Designing a nanobody against an ArnR1-like winged helix protein

How can a binder fit a surface where acidic and basic side chains sit beside greasy methionines and exposed backbone? That is the problem posed by this site on an ArnR1-like winged helix-turn-helix domain-containing protein from an unclassified Methanothrix. The structures and binding effects described here are plausible, but all are computed rather than measured.

The target sequence, possibly one domain of the protein, is: MSLKRDKLDIICEILQRCVDGATKTSIVYKVNLNFRTVNPYLDLLMARGFLEMVPGSVKFYKTSPKGMKLLDELRSINADLKEIAESELVP

The starting nanobody is: QVQLVESGGALVQPGGSLRLSCAASGFTISNKWLRWYRQAPGKEREWVAGMSKDGGIISYEDSVKGRFTISRDDARNTVYLQMNSLKPEDTAVYYCNVQGDGNYWGQGTQVTVSS

Predicted complex (target, then binder):
């Protein structure tokens, strides 16, 4: 997982980083992406209304209420899967 | 005055078609994210369709995919939603949303699909 993440992991990380607002530069650094790779994710999340752009002298992305709901769902699914993956049954 | 105005909502029979228009004034829709939402009575507003700034990404809610088409006409400063094969569950107020630096919403237009 350290070098390659699935698309759902990346989406979850972007939504989490943008909860309090983040610039594209901050997203690239904090989510360990590059500027080319991040653009399709941002465009999709913006088009679907999971992210909004906050007005100001510096443009930054903020996770919308719809995006917060998706983030919560993704976290719940990941927590359940982690619990299942860490579960061991010894007959 | 900055405003978005939806039009084209109507009462139609199941299986019918409508085209919604969303005219922007006071700002341009060029290089902005375009979205359509709808809200049925007693339900939360839901995302229906969206288009990226350059039109390279177009996405739809699963229940309307293949039936609805979002488009833009930058020269007319207007966003469209073509709705085909309408079903009673498509009955809602439809809202246009344009996101650039500002986040603009229209007042909504009523679509009713009933026999």
């Amino acid at each position: 997982m350290s070098l390659k993440r699935d698309k759902l992991d990346i989406i979850c990380e972007i939504l989490q980083r943008c909860v309090d607002g983040a610039t594209k530069t901050s997203i690239v650094y904090k989510v360990n992406l590059n500027f080319r790779t991040v653009n399709p994710y941002l465009d999709l999340l913006m088009a679907r209304g999971f992210l909004e752009m906050v007005p100001g002298s510096v443009k930054f992305y903020k996770t919308s209420p719809k995006g917060m709901k998706l983030l919560d769902e993704l976290r719940s699914i990941n927590a359940d899967l982690k619990e299942i993956a860490e579960s061991e049954l010894v007959p | 005055q900055v405003q978005l105005v939806e039009s084209g909502g109507a009462l139609v029979q199941p299986g019918g078609s409508l085209r919604l228009s969303c005219a922007a004034s006071g700002f341009t829709i060029s290089n902005k994210w375009l979205r359509w939402y709808r809200q049925a009575p007693g339900k939360e507003r839901e995302w229906v369709a969206g288009m990226s700034k350059d039109g390279g990404i177009i996405s739809y809610e699963d229940s309307v995919k293949g039936r609805f088409t979002i488009s833009r006409d930058d020269a007319r400063n207007t966003v469209y939603l073509q709705m085909n094969s309408l079903k009673p569950e498509d009955t809602a107020v439809y809202y246009c949303n344009v996101q650039g630096d500002g986040n603009y919403w229209g007042q909504g237009t009523q679509v009713t699909v009933s026999s």

Numbering runs sequentially along each chain, without an antibody scheme, and all mutations are in the binder. At the start, its CDR2 loop and framework W47 meet the target helix carrying D43, M46, A47 and R48. In CDR1, W33 rests on the target's M46 and M53, while CDR3 reaches the strand containing M53 and the nearby K59.

Does the G50Y variant gain or lose affinity compared with the starting design? It is predicted to lose a great deal. G50, in CDR2, just grazes the target's A47, and with tyrosine there no reliable pose emerges. A large ring probably has no room so close to the helix.

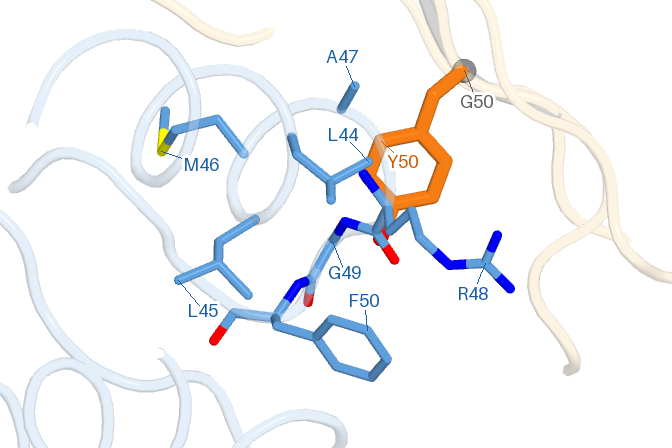
G50Y is laid onto the earlier pose beside target residues L44 to F50, with the old side chain gray, the new one orange and the target blue. The close-ups each come from a single predicted structure, whose polar contacts are dashed; the text counts only contacts that most of the models share.

Does the I58P variant retain less affinity than the starting design? No, it is predicted to hold more, and it becomes the best design so far. Neither residue at this CDR2 position keeps steady contact with the target, but the surroundings change. The binder's W33 and the backbone of its K53 gain hydrogen bonds to the target's D43, while its S52 and I57 lose packing on that helix. Proline restricts the backbone and may favor a loop shape suited to D43.

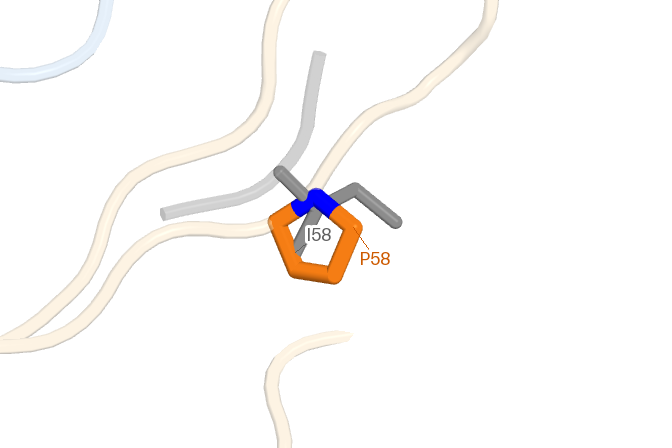
I58P is shown with no target residue near enough to draw.

Which binds more tightly, the R35F variant or the best design so far? The best design so far, by a wide predicted margin. R35, in CDR1, hydrogen-bonds to the backbone of the target's M46 and L51 and lies against G49. The variant cannot be placed with confidence. Phenylalanine cannot make those bonds, and its rigid ring may fit poorly, but this result does not separate the two explanations.

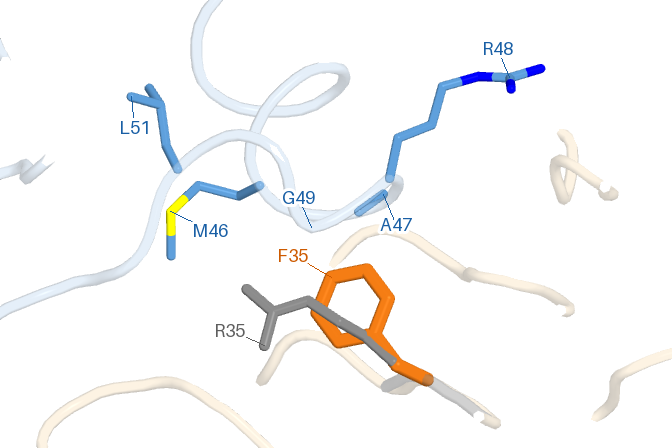
R35F is laid onto the earlier pose near the target's M46, G49 and L51.

Does R35P gain or lose affinity against the best design so far? It loses heavily in the prediction. Arginine's contacts with the target backbone again give way to an uncertain pose. Proline removes a backbone hydrogen-bond donor and may distort the binder's own strand.

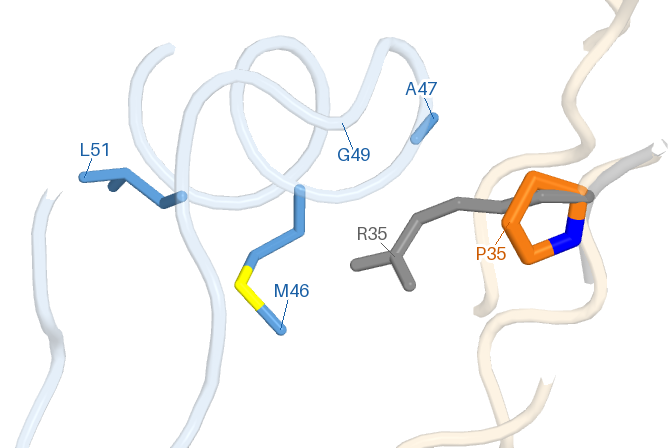
R35P is laid onto the earlier pose near the target's M46, A47, G49 and L51.

Does S52N retain less affinity than the best design so far? Yes, far less is predicted. S52, in CDR2, only brushes the target's D43 and A47, and the asparagine variant finds no convincing pose. Its longer, polar amide may be hard to accommodate against the helix.

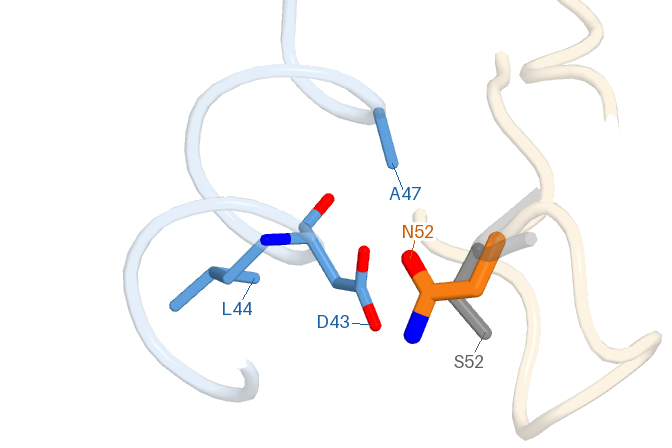
S52N is shown with the target's D43, L44 and A47.

Which binds more tightly, D54Y or the best design so far? D54Y is predicted to, and it is carried forward. In CDR2, D54 hydrogen-bonds through its backbone to the target's D43, bringing two negative charges close together. Tyrosine keeps that bond and packs against D43. Relief of charge repulsion is a likely reason for the gain.

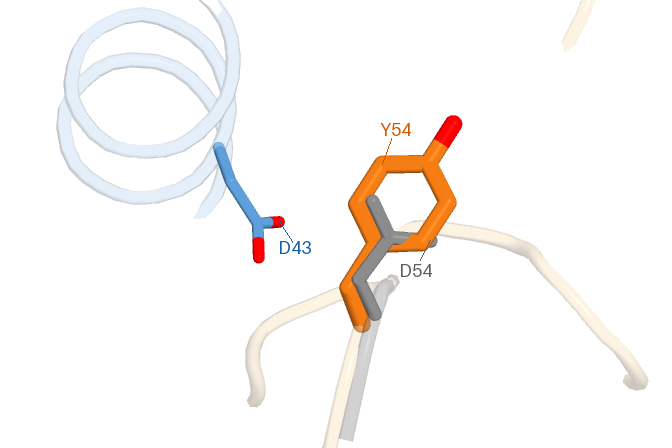
D54Y is shown beside the target's D43.

Does S59Q/G102D gain or lose affinity against the best design so far, now I58P/D54Y? It loses predicted affinity. In CDR2, S59 rests on the target's R48, whereas glutamine also hydrogen-bonds to R48 and reaches L44. In CDR3, D102 skims the target's P55, where glycine has no steady contact. Elsewhere, CDR2 gains bonds to the target's D43 while W33 loses its hold on that residue. Neither mutation can be blamed from this pair alone.

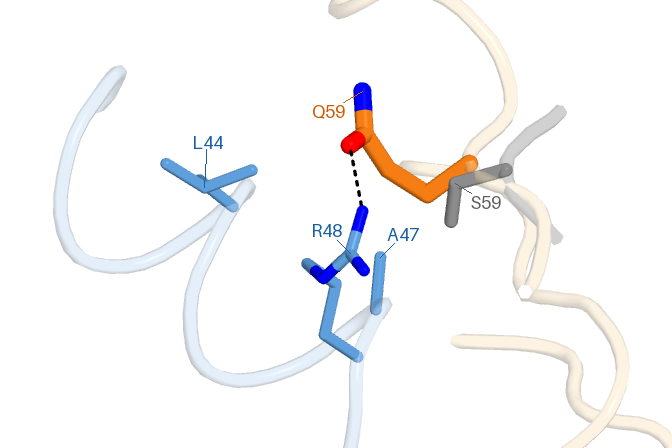
S59Q is shown with the target's L44, A47 and R48.

Does S59Q alone retain less affinity than the best design so far? Yes, it is computed to retain less, so G102D is not needed for a loss. Glutamine again adds contact with the target's L44 and a bond to R48, and the binder's S52 and Q99 gain contacts too. These gains do not explain the result, though immobilizing and dehydrating a flexible amide may cost more than it returns.

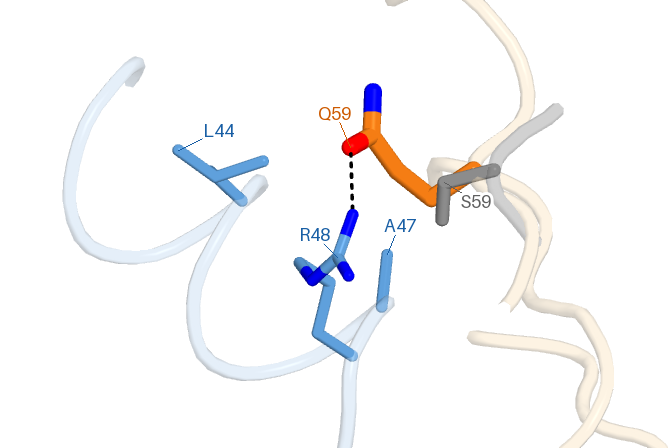
The single mutation S59Q is shown near the target's L44, A47 and R48.

Which binds more tightly, Y54H or the best design so far? Neither, as they look equivalent in the prediction, and tyrosine stays. Histidine keeps the backbone bond to the target's D43 but lacks tyrosine's packing. This suggests that removing the negative charge matters more than that packing does.

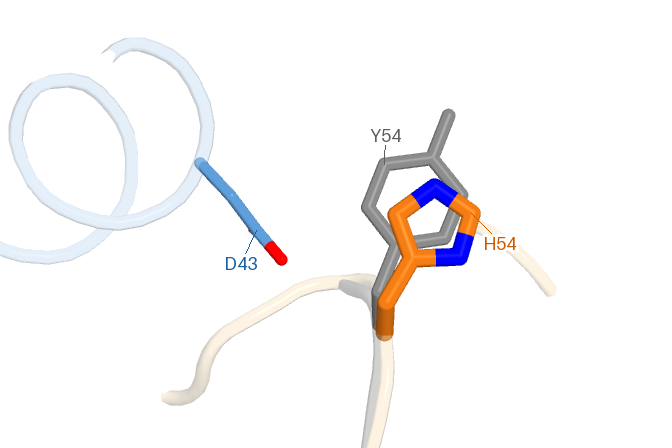
Y54H is shown beside the target's D43.

Does M51L gain or lose affinity against the best design so far? Neither, since predicted affinity is conserved, and methionine stays. Both residues at this CDR2 position make only glancing contact with the target's A47. The binder's I57 regains contact with the target's L44, to no evident benefit.

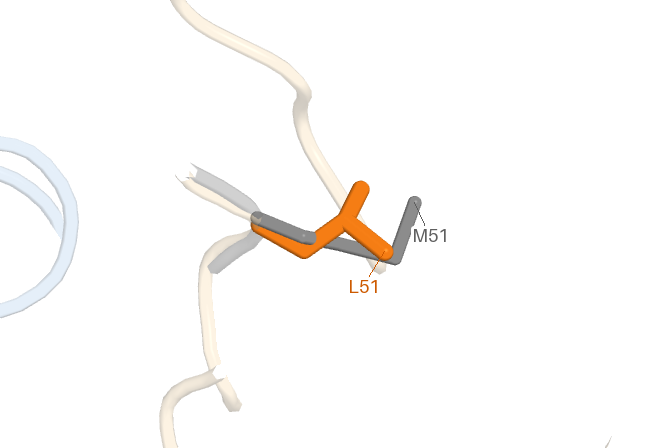
M51L is shown with no target residue within drawing range.

Does I29V/S59Q retain less affinity than the best design so far? Yes, it is predicted to retain less. Position 29, in CDR1, has no lasting target contact before or after, while Q59 again reaches the target's L44 and bonds to R48. Among other shifts, the binder's W33 trades the target's D43 for Y61. The loss is consistent with that of S59Q alone.

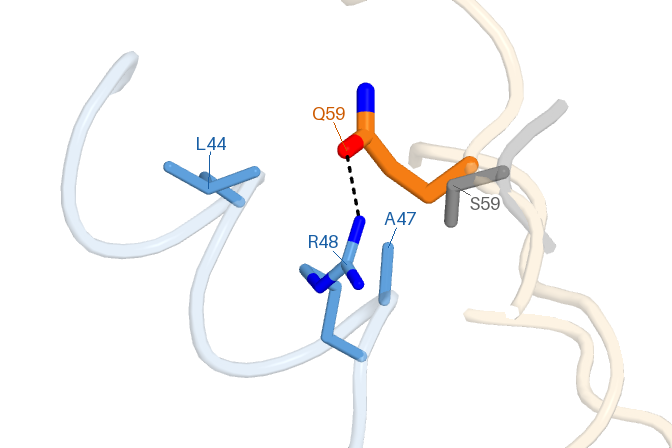
S59Q, from I29V/S59Q, is shown with the target's L44, A47 and R48.

Which binds more tightly, D101L or the best design so far? The best design so far is expected to. D101, in CDR3, lies against the target's K59 and forms a salt bridge with it. Leucine preserves the packing without the charge, so the ion pair appears to be what counts.

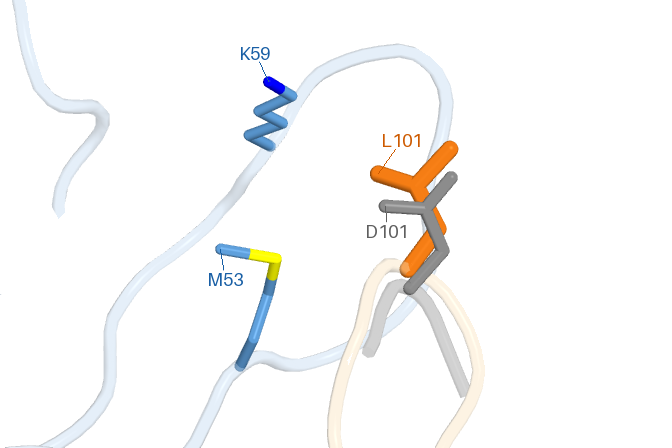
D101L is shown with the target's M53 and K59.

Does R35L/S52T gain or lose affinity against the best design so far? It gains predicted affinity, and both mutations are carried forward. L35 gives up arginine's bonds to the target backbone and only lightly meets M46, A47 and G49. T52 packs on the target's D43 and A47, which serine merely brushes. The binder's N103 gains a bond to the backbone of the target's M53, while W33 and Q99 stop packing on that residue.

Neither mutation is isolated, so the credit belongs to the pair. Arginine's bonds are dispensable in this setting, which suggests that phenylalanine and proline suffer from their shapes. Threonine, unlike asparagine, keeps serine's hydroxyl, and its extra methyl may fill a small gap.

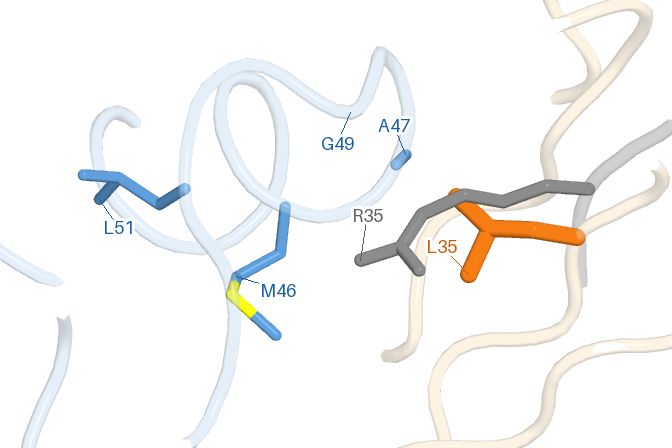
R35L is shown with the target's M46, A47, G49 and L51.

Does S59Y retain less affinity than this new best design so far? Yes, far less in the prediction. S59 sits against the target's R48, but the variant adopts a different pose, with Y59 against the target's V54, P55 and F60 and bonded to the P55 backbone. The ring may be too large for the original arrangement.

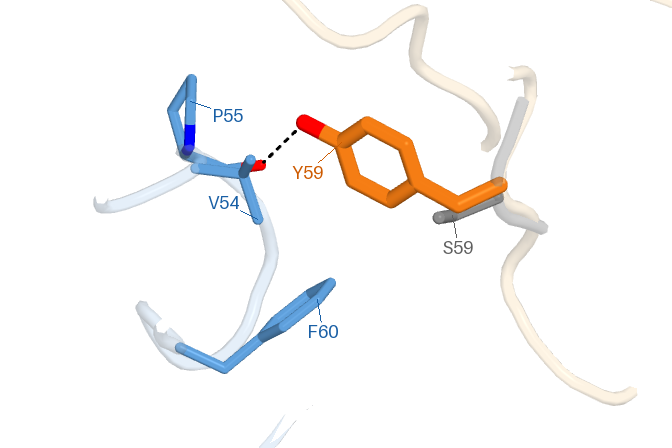
S59Y is shown near the target's V54, P55 and F60, with the old binder laid onto the new pose.

Which binds more tightly, G50Y on this updated background or the best design so far? The best design so far, by a large computed margin. Glycine's light contact with the target's A47 again gives way to no dependable pose, suggesting that space remains tight.

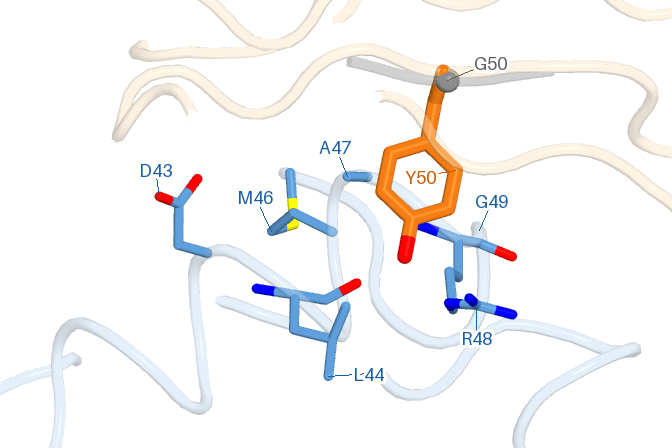
G50Y is laid onto the earlier pose near the target's D43, L44 and M46 to G49.

Does Y54F gain or lose affinity against the best design so far? Neither, as modelled affinity is about the same, and tyrosine stays. Phenylalanine keeps both the backbone bond and the packing with the target's D43, while the binder's Q99 regains packing on M53. Tyrosine's hydroxyl seems unnecessary.

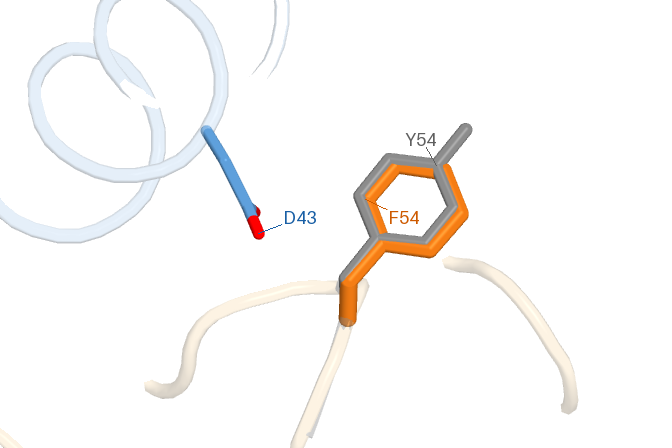
Y54F is shown beside the target's D43.

Which design is best overall? It is R35L/S52T/D54Y/I58P, predicted to bind far better than the start, with a confidently modelled interface.

Its sequence is: QVQLVESGGALVQPGGSLRLSCAASGFTISNKWLLWYRQAPGKEREWVAGMTKYGGIPSYEDSVKGRFTISRDDARNTVYLQMNSLKPEDTAVYYCNVQGDGNYWGQGTQVTVSS

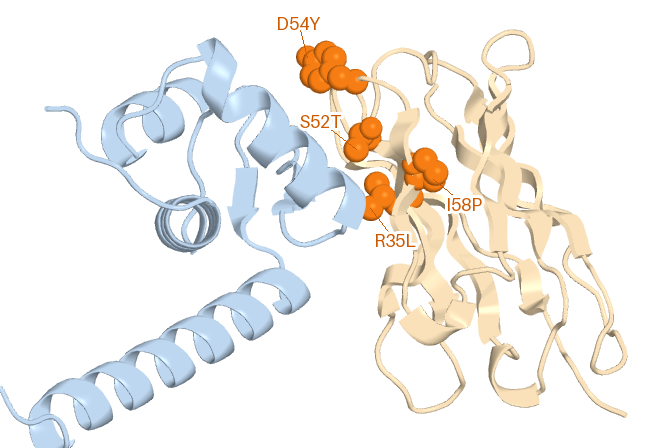
The final complex is shown with the target pale blue, the binder pale orange and the side chains changed by R35L/S52T/D54Y/I58P as orange spheres.

What does this target want from a binder? The predictions favor surrounding its D43 with the binder's W33, a compact T52 and the backbone of positions 53 and 54. Position 54 does better without a negative charge, and tyrosine, histidine and phenylalanine serve about equally. Proline at 58 seems to help indirectly, and leucine at 35 is favored together with T52. The binder's aromatic W47 covers the target's R48 and K66, its polar Q99 and N103 bond to the backbone of the target's M53, and its acidic D101 pairs with the target's K59.

The predictions also favor keeping G50 and S59 small. They argue against tyrosine at either position, glutamine at 59, asparagine at 52, phenylalanine or proline at 35, and trading the charge at 101 for leucine. Extra contacts alone do not make a better design here.